# Side-chain changes in a nanobody designed against a DUF6455 family protein

The target was a DUF6455 family protein from an unclassified Actibacterium.

Target sequence: MFGFAKLEEHGKLVDKMADAVGVDLDEMEQRGELSLEAREDLVKRCVGCADTCDCQQYLAQTPPGSAEAAPDYCLNRDAFAAMRGAKG

Starting nanobody, numbered sequentially along the chain: QVQLVESGGGLVQAGGSLRLSCAASGYTFSGLILGWFRQAPGKEREGVAAMMWSREFALYADSVKGRFTISRDKGKNTVYLQMDSLKPEDTATYYCAALDRRRRRGPKYHWGQGTQVTVSS

Binding was never measured, and all structures and outcomes described here are computational predictions.

(1) The first design made the change R55N in CDR2, and predicted binding improved greatly over the starting nanobody. The arginine had lain against target E37 and E40 and formed a salt bridge with D41. Asparagine retained the packing and backbone hydrogen bond to E40, hydrogen-bonded to D41, and added a bond to the backbone of E40. Binder S54 also gained contact with target L36, while binder R103 lost a backbone hydrogen bond to target D26. A short, neutral amide apparently fitted this acidic stretch of helix better than a long, positive side chain. This design became the current lead.

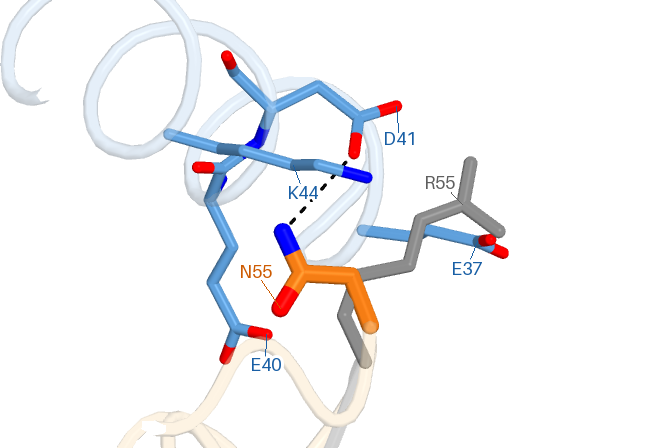
R55N near target E37, E40, D41 and K44, with the old side chain in gray, the new one in orange and target residues in blue. Here and below, any dashes link polar atoms that lie close in one sampled model; a bond that most other predictions lack is treated as absent in the text.

(2) In the computational screen, Y109F in CDR3 was predicted to strengthen binding. Tyrosine had rested on target F4 and hydrogen-bonded to E8. Phenylalanine, lacking the hydroxyl, gave up that bond but stayed on F4 and also reached M1. The added nonpolar contact may have outweighed the polar loss in this setting, and the change was carried forward.

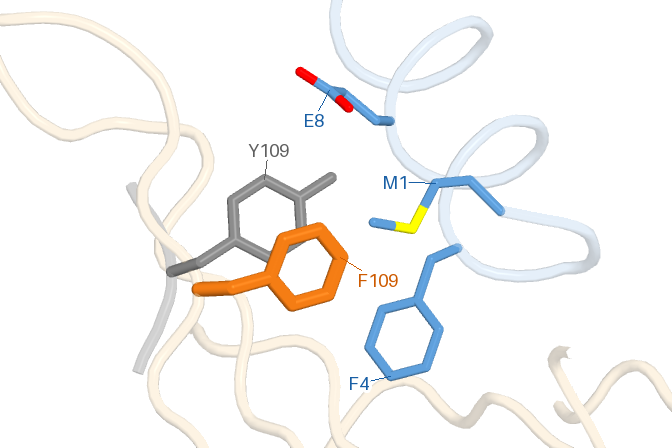
Y109F with target M1, F4 and E8.

(3) The M52L variant, altered in CDR2, and the current lead were expected to bind about equally well. Methionine had touched target L7, E40, V43 and K44, and leucine kept all but K44. Elsewhere, binder K74 formed a salt bridge with target E37. Either aliphatic side chain seemed able to cover the hydrophobic L7 and V43, and the lead was left as it was.

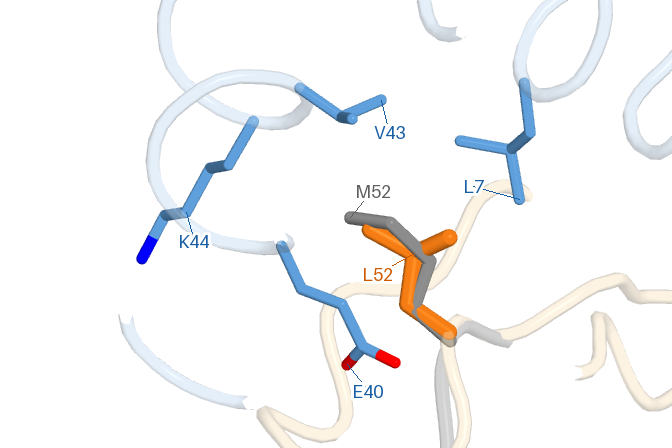
M52L among target L7, E40, V43 and K44.

(4) With G31F in CDR1, predicted binding deteriorated relative to the current lead. Glycine had only grazed target L36 and E40, whereas the ring pressed against E40 and V43. Binder R101 also ceased to lie near the like-charged target R39. Both differences might have been expected to help, so the contacts did not explain the loss. Glycine was retained.

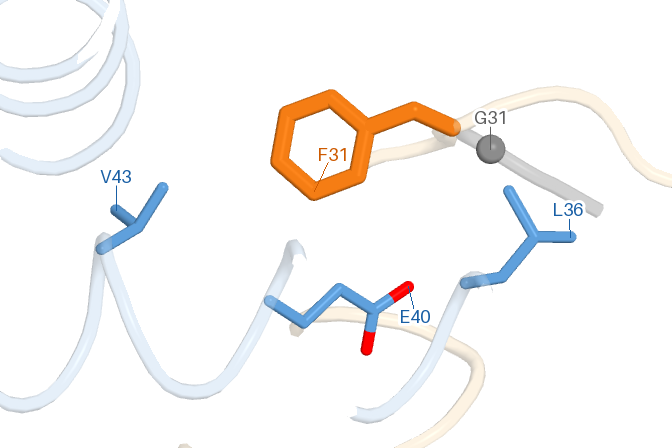
G31F with target L36, E40 and V43.

(5) G31L, at the same position, was predicted to leave binding essentially unchanged. In place of glycine's faint contacts with target L36 and E40, leucine lay against R39. Binder R101 gained a hydrogen bond to the backbone of target G11 and no longer approached R39, but lost its contact with E8. These shifts may have offset one another, and the change was not adopted.

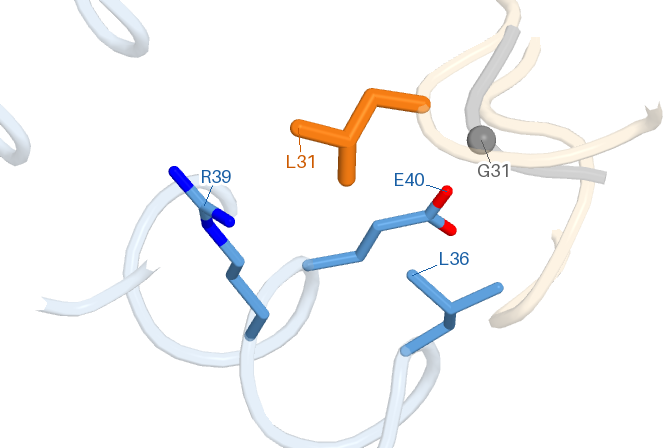
G31L with target L36, R39 and E40.

(6) Set against the current lead, the N55D variant was expected to bind far more weakly. Asparagine had hydrogen-bonded to target E40 and D41, but with aspartate the complex could not be modelled reliably, so no new contacts could be assigned. Although similar in shape, aspartate lacks the amide's donor group and would bring a negative charge up to acidic residues, a likely source of repulsion. N55 was kept.

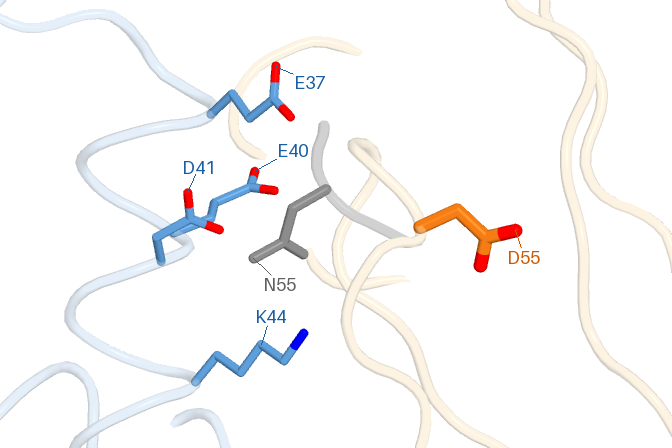
N55D, superimposed on the earlier design's pose, with target E37, E40, D41 and K44.

(7) For N55V, predicted binding fell below that of the current lead. Valine made contact with target E37, E40 and D41, and its main chain still bonded to E40. Its nonpolar side chain, however, could not reproduce asparagine's hydrogen bonds to D41 and the E40 backbone. Filling the space was apparently not enough on so polar a surface, and the change was discarded.

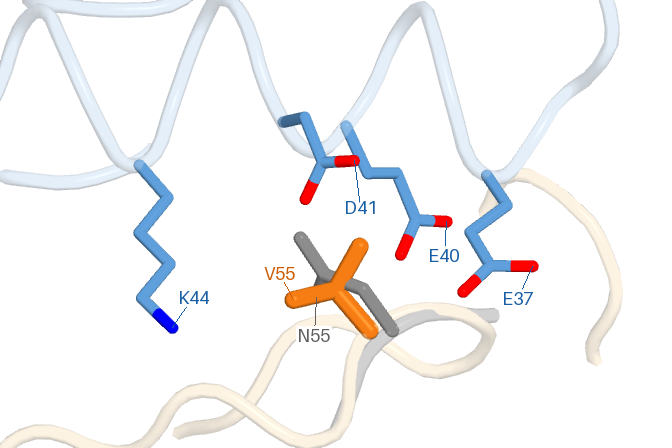
N55V with target E37, E40, D41 and K44.

(8) Together, G31A in CDR1, M51I in CDR2, and L99V and P107L in CDR3 were predicted to weaken binding greatly. Positions 31 and 51 lost their marginal contacts, the former with target L36 and E40 and the latter with L7. The shorter V99 held on to target F4 but not E8, while L107 touched E8 as proline had. Binder M52 also lost target K44, and binder R101 lost its packing on E8 and G11. The interface seemed to have loosened in several places, though no single change could be blamed, and none was carried forward.

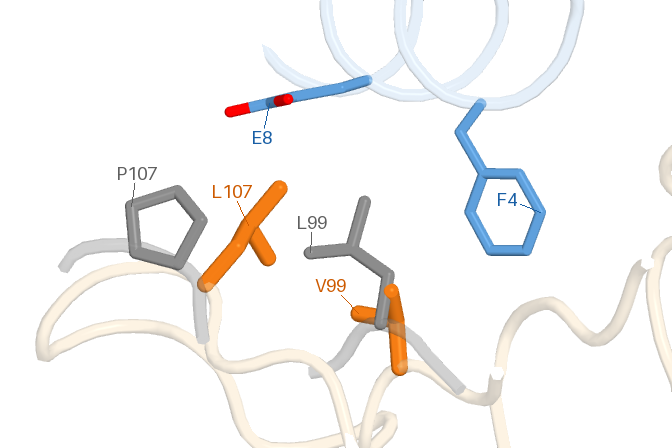
L99V and P107L with target F4 and E8.

(9) Compared with the current lead, the F57M variant in CDR2 was expected to bind less tightly. Both side chains contacted target L7, K44 and V47, so the difference did not lie in their partners. A flat, rigid ring may have covered this patch more effectively than a flexible chain. Phenylalanine stayed in place.

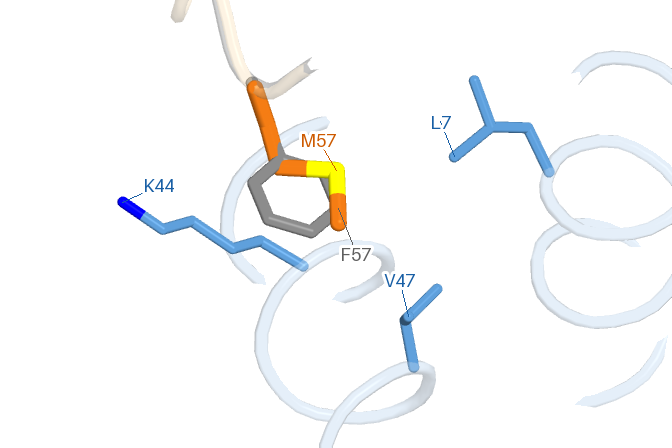
F57M against target L7, K44 and V47.

(10) With N55H, predicted binding deteriorated sharply from the current lead. Histidine lay against target E40 and D41 and preserved both the main-chain bond to E40 and a hydrogen bond to D41. It lacked asparagine's bond to the backbone of E40. The bulkier ring may have fitted poorly, but the contacts alone did not account for so large a loss. The change was rejected.

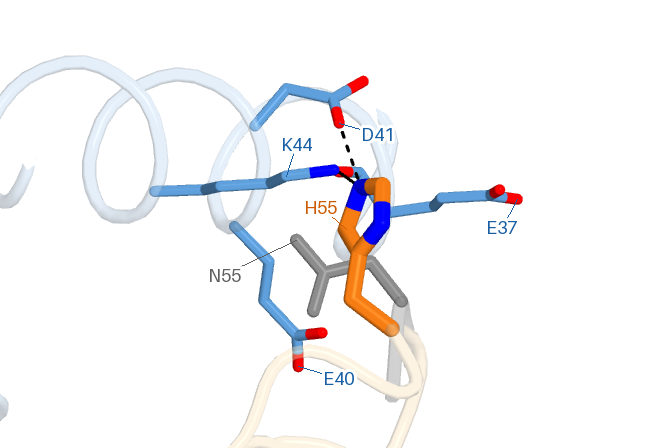
N55H with target E37, E40, D41 and K44.

(11) The screen predicted that P107Y in CDR3 would weaken binding. Tyrosine kept proline's contact with target E8 and added a hydrogen bond to it, while binder R101 lost its packing on the same residue. Proline restricts the backbone, and removing that restraint may have cost the loop more than the new bond returned. P107 remained.

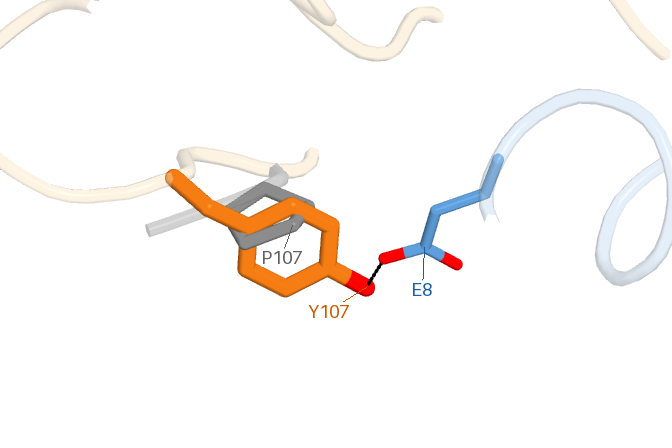
P107Y beside target E8.

(12) Between the N55S variant and the current lead, the variant was the weaker predicted binder. Serine still touched target E40 and hydrogen-bonded to it, but bonded neither to D41 nor to the E40 backbone. Of the residues modelled at position 55, only asparagine made both of these bonds, which probably underlay its advantage. It was again retained.

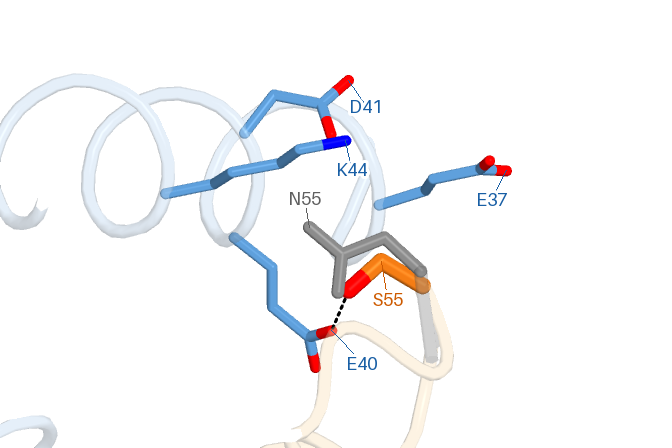
N55S with target E37, E40, D41 and K44.

(13) When S54H and N55D in CDR2 were combined with A97F and L99H in CDR3, predicted binding fell far below the current lead. No dependable arrangement of the complex emerged. In the lead, S54 and N55 had hydrogen-bonded to target E40, L99 had covered F4 and E8, and A97 had brushed F4. N55D had been similarly damaging alone and could have sufficed here, so the other changes could not be judged. All were set aside.

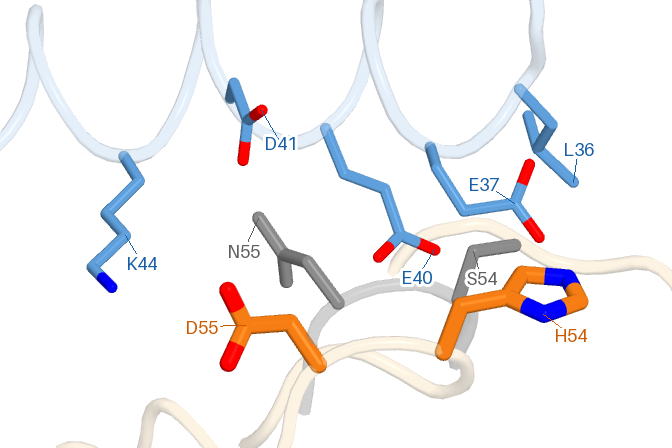
N55D and S54H with target L36, E37, E40, D41 and K44.

(14) The combination of S30L in CDR1, M52Y and S54A in CDR2, and P107Y in CDR3 was predicted to weaken binding greatly. L30 made firmer contact with target L36 than serine had, and Y107 reached K12 as well as E8. Y52 lost target K44, however, and A54 lost both E37 and the side-chain hydrogen bond to E40. Binder R101 no longer packed on target E8 and G11, and binder R102 lost its salt bridge with E29. P107Y had been unfavorable alone, but the larger decline could not be apportioned among the changes. The current lead stood.

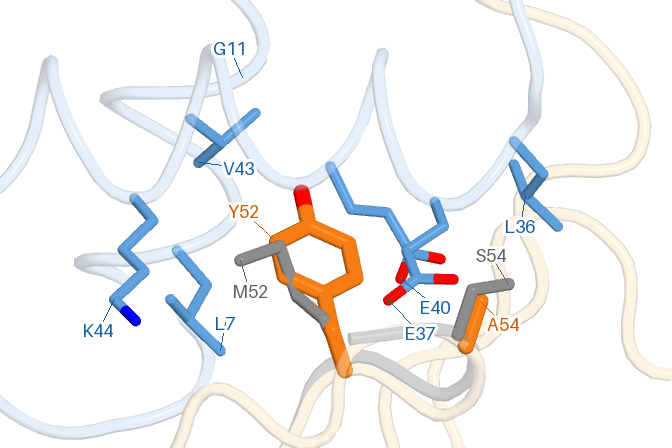
M52Y and S54A with target L7, G11, L36, E37, E40, V43 and K44.

(15) A variant carrying A50T, M52L and S54N in CDR2 and F109Y in CDR3 was expected to bind more tightly than the current lead. T50 touched target F2 and F4, where alanine had touched G3 and F4. N54 preserved serine's contacts and hydrogen bonds and also packed against target E40. L52 again gave up target K44, and Y109 exchanged contact with M1 for the hydrogen bond to E8.

The binder's framework also engaged the start of the target chain more closely: F37 met target G3, and G47 formed a backbone-to-backbone hydrogen bond with target F2. Binder L59 lost target G3, and binder R101 and R102 no longer lay near the like-charged target R39. Since M52L had been neutral alone and F109Y reversed an earlier gain, A50T and S54N were plausible contributors, but neither was tested separately. All four changes entered the new lead.

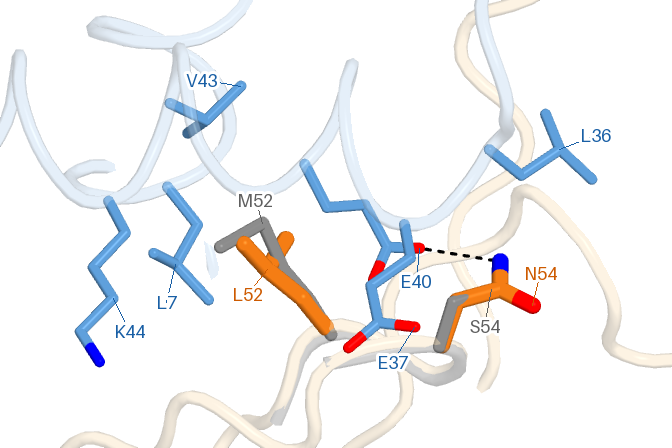
S54N and M52L with target L7, L36, E37, E40, V43 and K44.

(16) With G31A, predicted binding remained about level with this new lead. Glycine had scarcely reached target L36 and E40, and alanine made no lasting contact at all. Binder R101 lost its packing on target E8, and binder R102 came near the like-charged target R39, at no evident cost. The position seemed to contribute little, and glycine was kept.

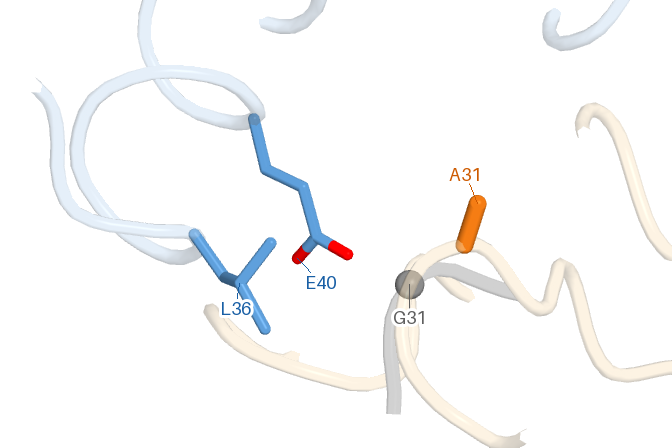
G31A near target L36 and E40.

(17) R102A in CDR3 was predicted to have no appreciable effect on binding. Alanine abolished the salt bridge with target E29 and found no stable partner. The neighboring binder R103, however, gained contact with target D15 and salt bridges with D19 and D26. One arginine may have compensated for the other, and the current lead was not replaced.

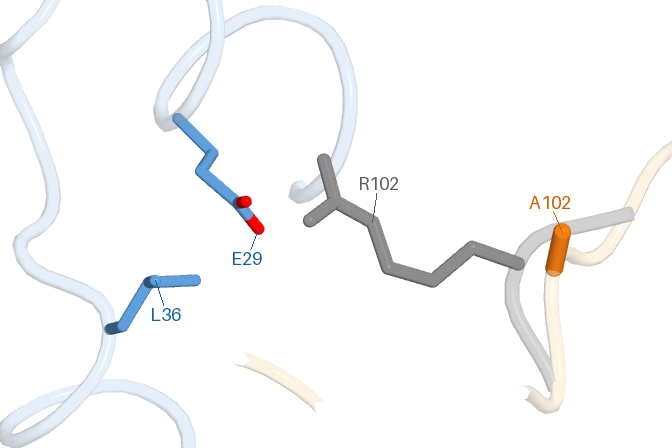
R102A with target E29 and L36.

The best design overall was design 15, which differed from the start by A50T, M52L, S54N and R55N, position 109 having returned to tyrosine. Its interface was modelled with confidence, and its predicted binding was far stronger than that of the starting nanobody.

Final sequence: QVQLVESGGGLVQAGGSLRLSCAASGYTFSGLILGWFRQAPGKEREGVATMLWNNEFALYADSVKGRFTISRDKGKNTVYLQMDSLKPEDTATYYCAALDRRRRRGPKYHWGQGTQVTVSS

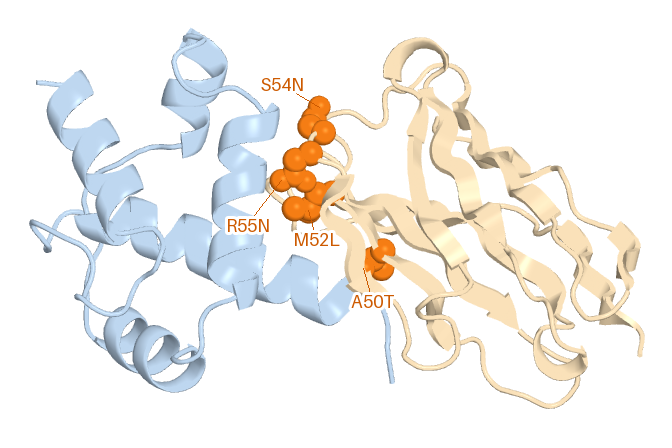
The final complex, with the target in pale blue, the binder in pale orange and the side chains that differ from the start as orange spheres.

The predictions favored a binder that covered the target's hydrophobic residues and met its acidic helix with compact hydrogen-bonding groups. Binder I33, F37, T50, A97, L99 and Y109 surrounded target F4, while binder G47, T50, L59 and A61 engaged target F2. Across target L7, V43 and V47, the models accepted leucine or methionine at binder position 52 and preferred phenylalanine to methionine at 57. The clearest preference was for asparagine at 55, bonded to target E40 and D41, alongside serine or asparagine at 54. In CDR3, R101 paired with target D15, R102 appeared dispensable, and an aromatic ring at 109 served in both improved backgrounds. The predictions argued against aspartate, histidine or arginine at 55, and less strongly against valine or serine there, phenylalanine at 31, or tyrosine in place of P107.